Researcher: A lysine stands on a helix of bacterial ComE operon protein 2, among hydrophobic side chains, and a nanobody is modelled against that patch. The target sequence, possibly one domain of the protein, is MERISWNQYFMAQSHLLALRSTCERLAVGATIVRDKRIIAGGYNGSIAGDVHCADVGCYVIDHHCVRTIHAEMNAILQCAKFGAPTADAEIYVTHFPCLHCCKAIIQAGIRTVYYAKRL

The starting nanobody is EVKLVESGGGLVQPGGSLRLSCAASGSLLDFYLVGWYRQTPGKQRDLVADIASSGTTDYGDSVKGRFTISRDNTKNTVYLQMNSLKPEDTAVYYCYGFEYKGRIYWGQGTQVTVSS

Backbone model:
Amino acid sequence: MERISWNQYFMAQSHLLALRSTCERLAVGATIVRDKRIIAGGYNGSIAGDVHCADVGCYVIDHHCVRTIHAEMNAILQCAKFGAPTADAEIYVTHFPCLHCCKAIIQAGIRTVYYAKRL
Amino acid sequence: EVKLVESGGGLVQPGGSLRLSCAASGSLLDFYLVGWYRQTPGKQRDLVADIASSGTTDYGDSVKGRFTISRDNTKNTVYLQMNSLKPEDTAVYYCYGFEYKGRIYWGQGTQVTVSS
């Protein structure tokens, strides 16, 4: 049986995370990896204690649901919350990051973004 | 591999101007976002300015109105025009680029010193 590559493995983890998304418009998952170890993951979803888009519908501005936090941002925030360094890490995301998430990724010191689909 | 090489740094008096250049060894058309960060010793790198492939620019609050970012795709070079320089602008200035393929590149940095 042939072993899958690291890139396939981490991207598959991100796709699994996307299945938890609460956004009806686009399900996105992200996995942050350092030294071949998953240090954080996220999917686009509502902030803790707020309502889900699946329950009440999306709040859309400029063709973008603004009720949720993006998967990339949630993964980075998980690192901050639990004390995992993001410098020189890699991020695997199911879709090309929006401009704001690209800037957050750069600011976090992440060196490489892998994505499966371009929007 | 793409390399980013900064030039144009140096010593300048307060109120003076400098123009930084960042030459890419490949095509700037491969980049979604290019720009400049700066760093003083013991501090995090701060955004100075960047320019997206769309032409959309963003500036750090402390440099708005004094600095202008531009790009020349035929020369594969990003420029930072720095006017009305202040001692607070003293830092190492780093060019960076976010490639569409997902790789993030940083230059080696160029020192800018604003002093009497």

With residues numbered sequentially along each chain, rather than by an antibody scheme, how do the two meet?

Modeller: All structures and outcomes here are computed, not measured, and real binding may differ. That lysine, the target's Lys103, forms salt bridges with the binder's Asp50 and Asp58. Binder side chains from CDR1, CDR3 and the framework cover the target's Phe96, Leu99, Cys102 and Ile106, while the CDR3 backbone hydrogen-bonds to target Arg111, Val113 and Tyr115. Each variant is made from the incumbent, the best design so far, and compared with it.

Researcher: What happens on changing the binder's Tyr96 to Arg?

Modeller: It is predicted to diminish binding sharply. This CDR3 tyrosine rests against the target's Ile106, and with arginine the complex has no reliable arrangement. A long, charged side chain is probably a poor neighbour for that hydrophobic residue. The starting design remains the incumbent.

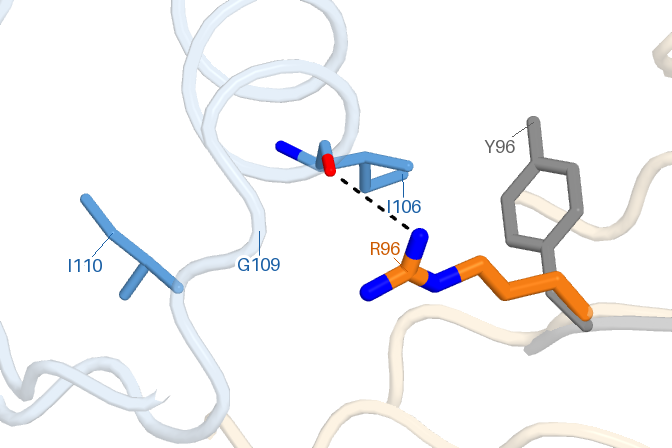
Binder Tyr96 to Arg near target Ile106, Gly109 and Ile110, with the old side chain gray, the new one orange and the target's residues blue. These views use one predicted model apiece and draw its polar contacts as dashes; the text counts only contacts that most of the models share.

Researcher: And the binder's Leu33 to Lys, in CDR1?

Modeller: The modelled interface deteriorates badly, and the change is dropped. Leucine lies against the target's Leu99 and Lys103, whereas the variant cannot be placed with confidence. Lysine plausibly spoils a hydrophobic contact while bringing like charges together.

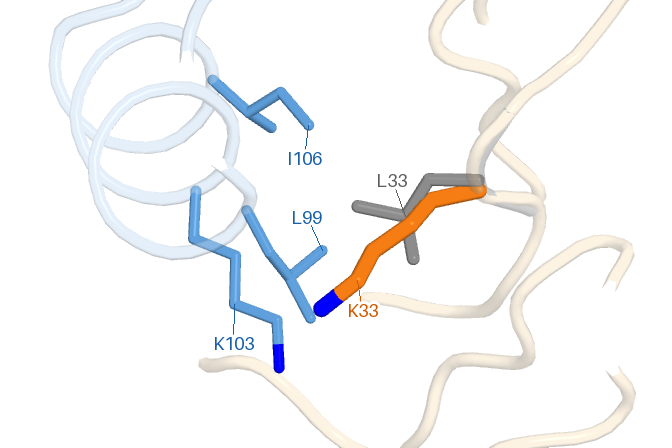
Binder Leu33 to Lys, laid onto the earlier design's pose, with target Leu99, Lys103 and Ile106.

Researcher: How does the binder's Phe98 to Glu fare?

Modeller: It is expected to reduce affinity greatly. From CDR3, the ring reaches the target's Cys102, Ile106 and Val113, spanning helix and strand. With glutamate, the docking becomes uncertain. Burying a carboxylate in such a nonpolar pocket would cost it its water with little in return, so phenylalanine stays.

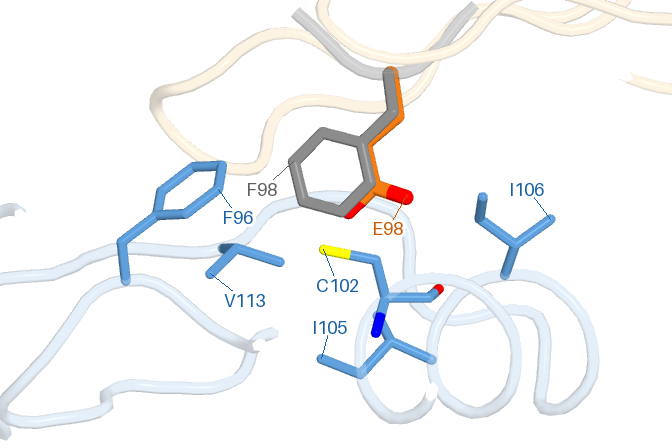
Binder Phe98 to Glu, laid onto the earlier design's pose, with target Phe96, Cys102, Ile105, Ile106 and Val113.

Researcher: What about the binder's own residue 103, with Arg103 to Trp?

Modeller: Predicted binding falls steeply, and the variant is set aside. This CDR3 arginine only grazes the target's Arg111 and Thr112, yet with tryptophan no dependable complex emerges. Such light contacts do not explain the loss, though the bulky ring might disturb the loop.

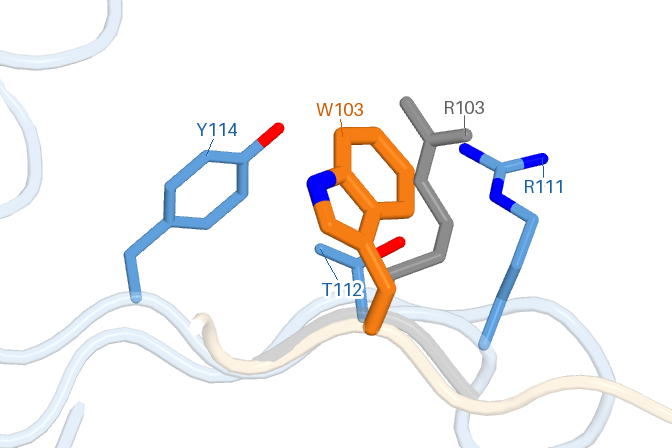
Binder Arg103 to Trp beside target Arg111, Thr112 and Tyr114.

Researcher: Suppose we change the binder's Gly102 to Tyr.

Modeller: The modelled interface deteriorates severely. The glycine, in CDR3, makes a backbone-to-backbone hydrogen bond with the target's Val113, while the tyrosine variant has no trustworthy placement. Glycine can adopt backbone angles and close approaches that other residues find difficult, and either may matter here. The incumbent stands.

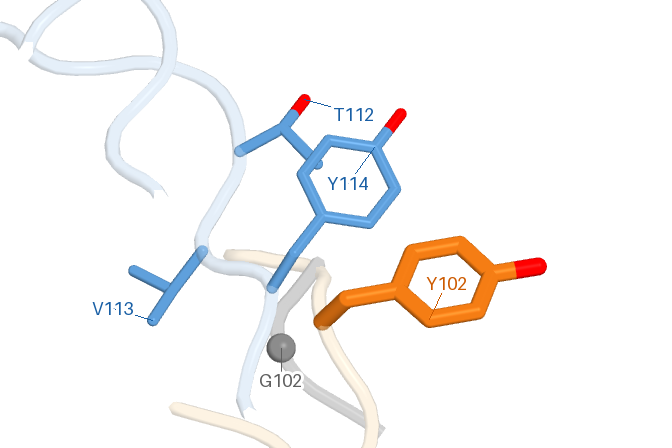
Binder Gly102 to Tyr beside target Thr112, Val113 and Tyr114.

Researcher: What does the binder's Arg103 to Glu do?

Modeller: Predicted affinity is about the same. Glutamate replaces the arginine's glancing contacts with a hydrogen bond to the target's Thr112, but neither that bond nor the reversed charge brings a clear gain. An exposed hydrogen bond may be worth little when water can do the same job. Arginine is retained.

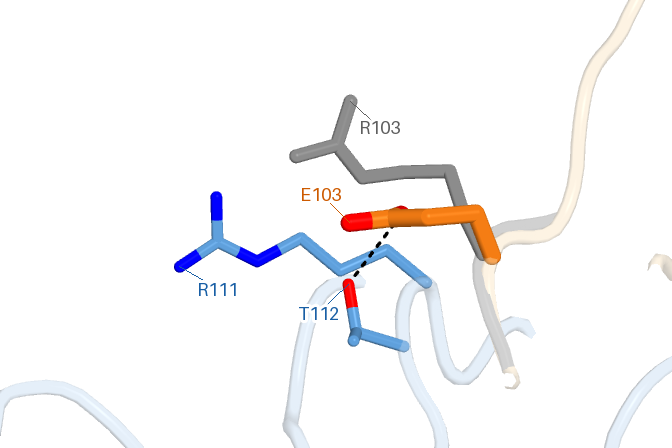
Binder Arg103 to Glu with target Arg111 and Thr112.

Researcher: And the binder's Asp58 to Arg, in CDR2?

Modeller: That is predicted to diminish binding drastically, so it is not kept. Aspartate forms a salt bridge with the target's Lys103, and with arginine the binder's position becomes doubtful. The likely reason is that an attraction has turned into a repulsion.

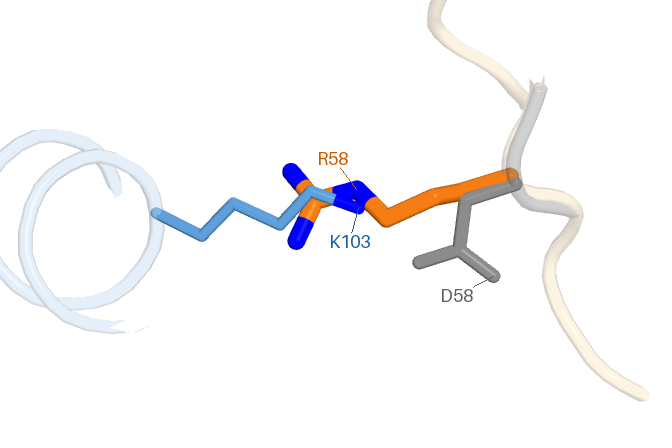
Binder Asp58 to Arg, laid onto the earlier design's pose, with target Lys103.

Researcher: What comes of the binder's Tyr96 to Ser?

Modeller: The modelled interface improves, and this variant becomes the incumbent. Serine hardly reaches the target's Ile106, which the tyrosine lay against, but the binder's Ile104 now settles onto that residue. Meanwhile, binder Leu33 loses its contact with target Lys103, and binder Tyr37 loses its hydrogen bond to target Gln107. A tally of contacts would not suggest a gain. Perhaps a small residue lets its neighbours fit better, which neither tyrosine nor arginine would allow.

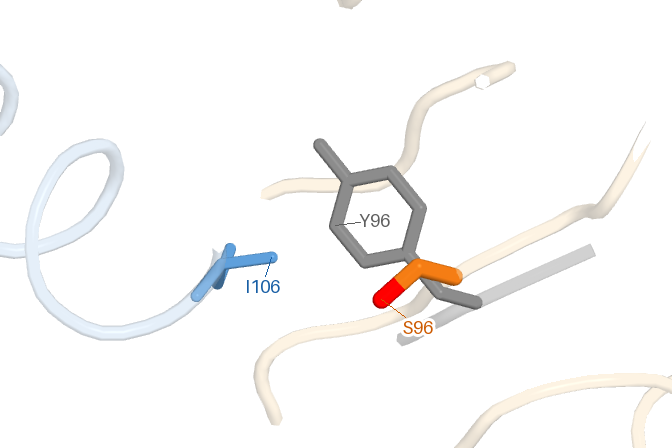
Binder Tyr96 to Ser beside target Ile106.

Researcher: With Ser96 in the binder, how does its Gly102 to Arg fare?

Modeller: It is expected to reduce affinity heavily. Glycine supplies the backbone bond to the target's Val113, and the arginine variant finds no convincing way to dock. Since an aromatic ring and a flexible charged chain both do badly, the position probably needs glycine's small size or backbone freedom. Glycine stays.

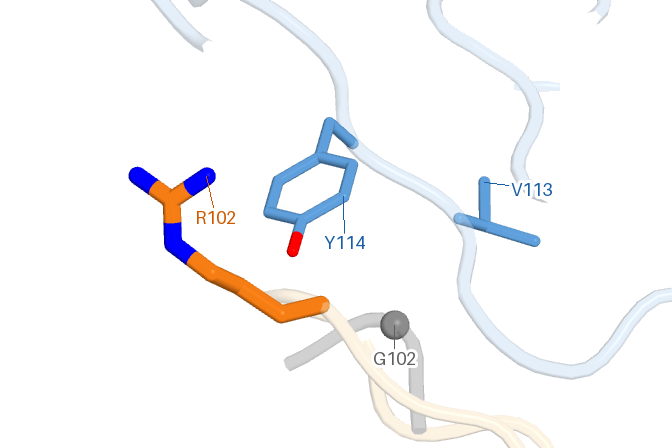
Binder Gly102 to Arg with target Val113 and Tyr114.

Researcher: What about the binder's Ala52 to Tyr?

Modeller: The modelled interface deteriorates markedly, and the incumbent holds. This CDR2 alanine just brushes the target's Leu99, and with tyrosine the prediction no longer settles on a reliable complex. Whatever space lies beside the alanine may be too small for an aromatic ring.

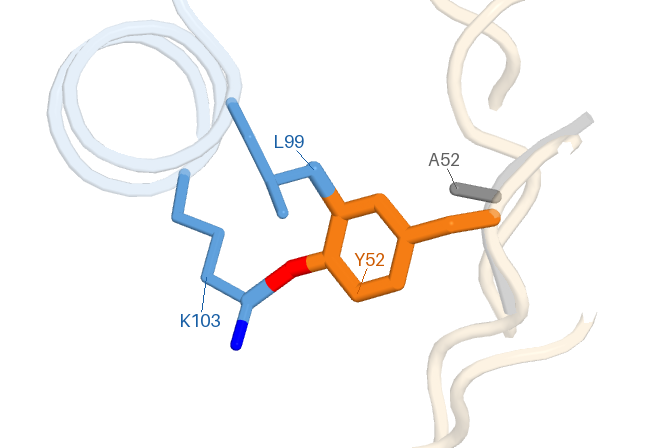
Binder Ala52 to Tyr near target Leu99 and Lys103.

Researcher: And the binder's Arg103 to Ile?

Modeller: Predicted binding holds roughly level, so the change is not adopted. Isoleucine keeps a faint contact with the target's Arg111 and gives up the one with Thr112. Positive, negative and aliphatic side chains all serve here, which suggests that the trouble with tryptophan is its bulk or shape.

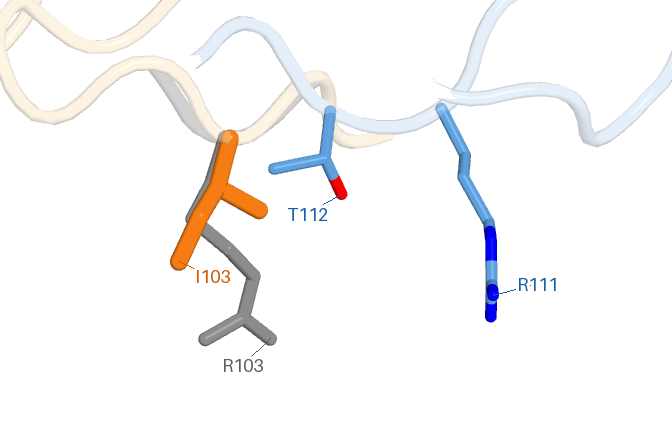
Binder Arg103 to Ile with target Arg111 and Thr112.

Researcher: How does the binder's Asp58 to Trp turn out?

Modeller: It is predicted to diminish binding greatly and is discarded. The salt bridge to the target's Lys103 gives way to a marginal contact. An aromatic face can attract a lysine's positive charge, but this ring apparently sits in no position to replace the carboxylate.

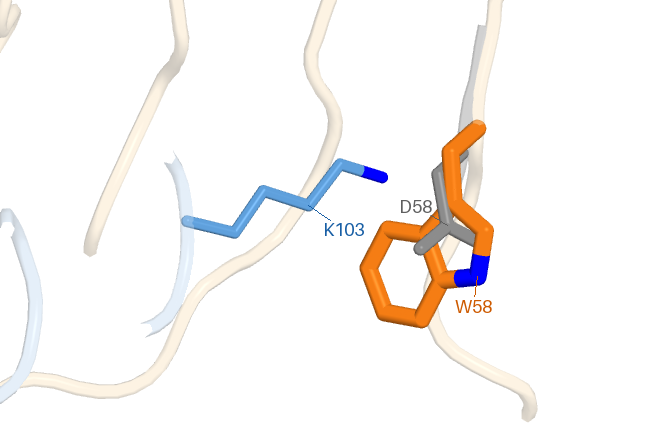
Binder Asp58 to Trp beside target Lys103.

Researcher: And the binder's Asp58 to Glu?

Modeller: Expected affinity is essentially unchanged. Glutamate preserves the salt bridge to the target's Lys103, and the binder's Leu33 regains its contact with that lysine. The negative charge seems to matter more than the exact length of the side chain. With no clear gain, aspartate stays.

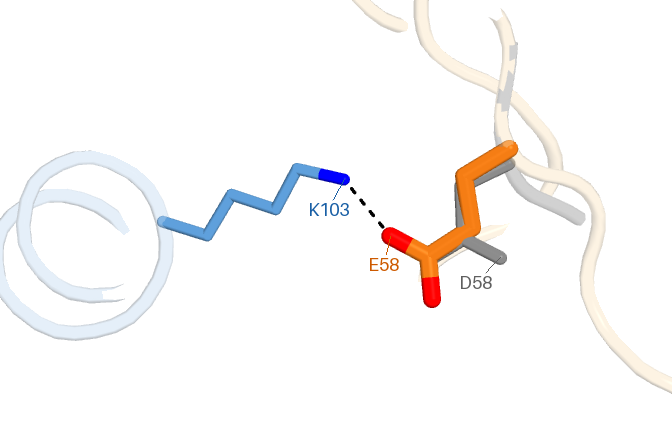
Binder Asp58 to Glu beside target Lys103.

Researcher: What follows from the binder's Asp50 to Met?

Modeller: The modelled interface deteriorates substantially, leaving the incumbent in place. This CDR2 aspartate is the other salt-bridge partner of the target's Lys103. Methionine still lies against the lysine but offers nothing to its charged tip, so nonpolar contact appears a poor substitute for the ion pair.

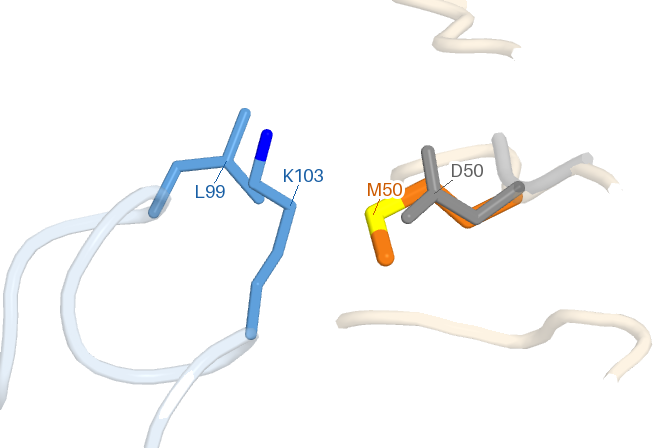
Binder Asp50 to Met with target Leu99 and Lys103.

Researcher: What if we change the binder's Leu33 to Arg?

Modeller: That is expected to reduce affinity sharply, and leucine is kept. In the incumbent it rests on the target's Leu99, while the arginine variant lacks a credible bound arrangement. As with lysine, a positive charge probably suits neither that hydrophobic partner nor the nearby target Lys103.

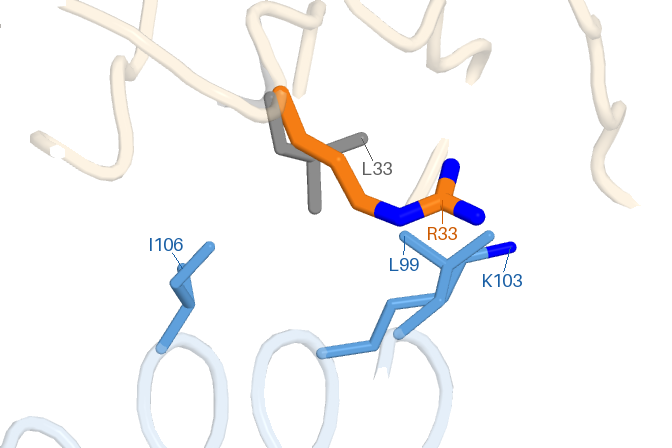
Binder Leu33 to Arg, laid onto the earlier design's pose, with target Leu99, Lys103 and Ile106.

Researcher: How about the binder's Tyr100 to Asp, in CDR3?

Modeller: It is predicted to boost binding. In the incumbent, the tyrosine lies against the target's Phe96 and Arg118, and its backbone hydrogen-bonds to target Tyr115. Aspartate keeps the backbone bond and trades the ring's contacts for a salt bridge with Arg118. Pairing that charge seems to be worth more than covering it. This variant, carrying Ser96 and Asp100, is the new incumbent.

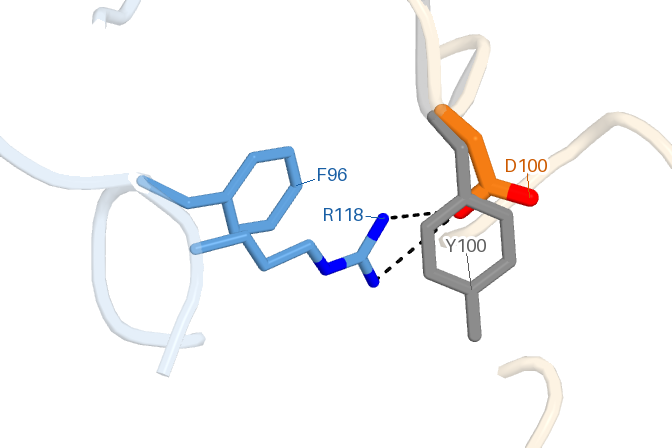
Binder Tyr100 to Asp with target Phe96 and Arg118.

Researcher: What does the binder's Asp50 to Ser do?

Modeller: Predicted binding drops a long way, so aspartate remains. Serine scarcely meets the target's Lys103, and the salt bridge is gone. The binder's Ala52 moves into contact with target Leu99, but that does not make up the loss. With both methionine and serine falling well short, the missing charge is the likeliest common cause.

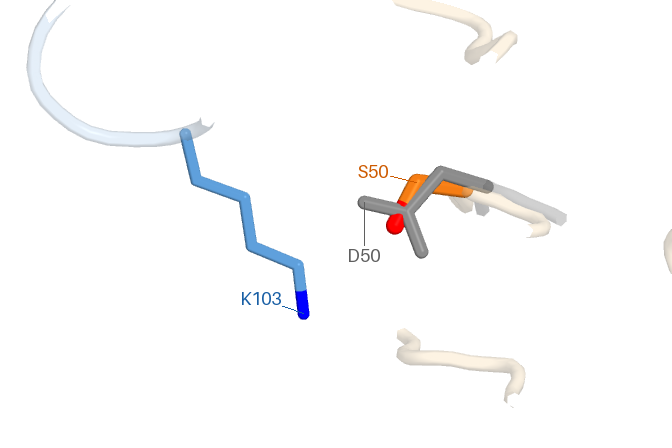
Binder Asp50 to Ser beside target Lys103.

Researcher: And the binder's Asp58 to Phe?

Modeller: The modelled interface deteriorates, though less severely than with tryptophan on the earlier incumbent. Phenylalanine makes only a slight contact with the target's Lys103 in place of the salt bridge, and it is not kept. Of the replacements here, only glutamate holds level, which again points to the negative charge.

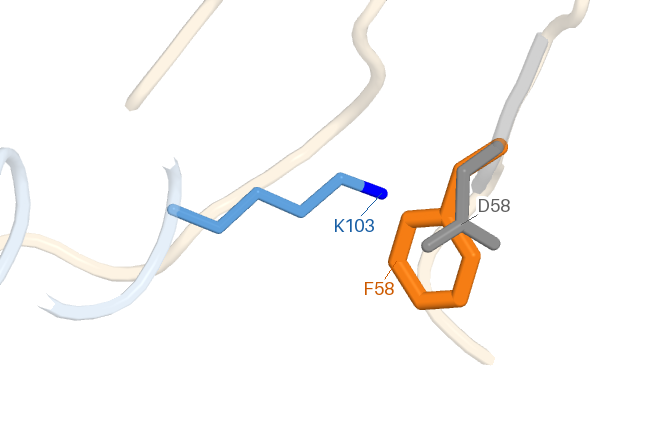
Binder Asp58 to Phe beside target Lys103.

Researcher: What happens with the binder's Ala52 to Val?

Modeller: It is expected to enhance affinity, and the variant takes over as incumbent. Alanine has no consistent target contact in the preceding design, whereas valine sits against the target's Leu99. Its added methyl groups probably fill a small hydrophobic gap that cannot hold tyrosine.

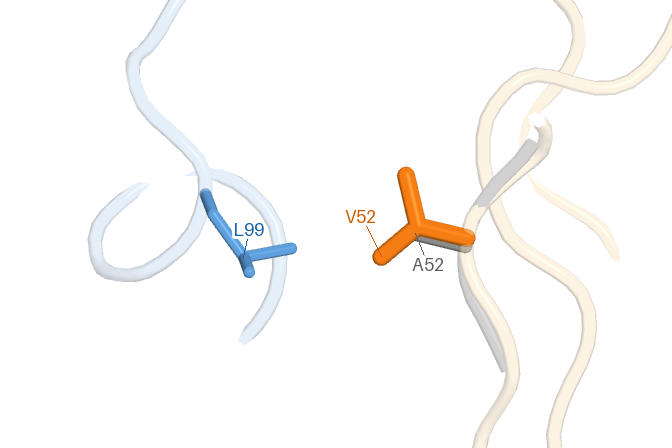
Binder Ala52 to Val beside target Leu99.

Researcher: Which design comes out best overall?

Modeller: The one combining Tyr96 to Ser, Tyr100 to Asp and Ala52 to Val. It is predicted to bind far better than the starting nanobody, and its interface is modelled with confidence. Its sequence is EVKLVESGGGLVQPGGSLRLSCAASGSLLDFYLVGWYRQTPGKQRDLVADIVSSGTTDYGDSVKGRFTISRDNTKNTVYLQMNSLKPEDTAVYYCSGFEDKGRIYWGQGTQVTVSS

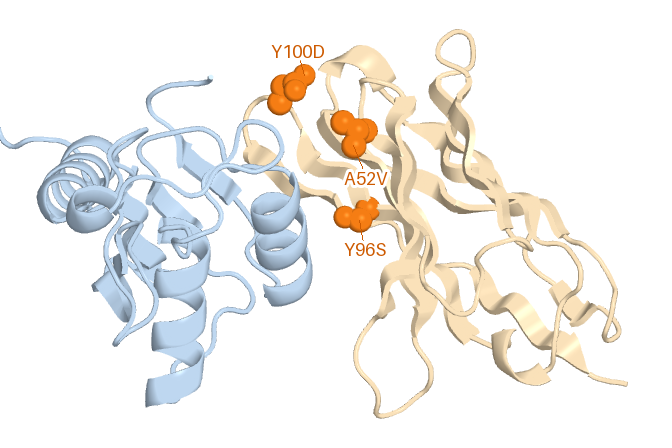
The whole final complex, with the target pale blue, the binder pale orange and the side chains that differ from the start as orange spheres.

Researcher: So what does this target want from a binder?

Modeller: The predictions favor carboxylates facing its positive charges. The target's Lys103 is best met by aspartate at binder position 50 and either aspartate or glutamate at 58, and its Arg118 by aspartate at binder position 100.

They also favor well-fitted nonpolar cover. The binder's Leu33 and Val52 meet target Leu99, and its Phe98 spans target Phe96, Cys102, Ile106 and Val113. Binder Ile104 adds to the cover on Ile106, with a small serine preferred at binder position 96. The binder's Tyr32, Tyr37 and Trp106 lie on this hydrophobic patch too, and its Arg45 hydrogen-bonds to target Gln107, though those four residues are untested.

Along CDR3, the favored design keeps backbone hydrogen bonds to target Arg111, Val113 and Tyr115, with glycine at binder position 102. Binder position 103 accepts arginine, glutamate or isoleucine about equally. The changes to avoid in the binder, on these predictions, are a positive charge at 33, 58 or 96, a negative charge at 98, loss of the acid at 50 or 58, and bulky side chains such as tyrosine at 52, tyrosine or arginine at 102, and tryptophan at 103.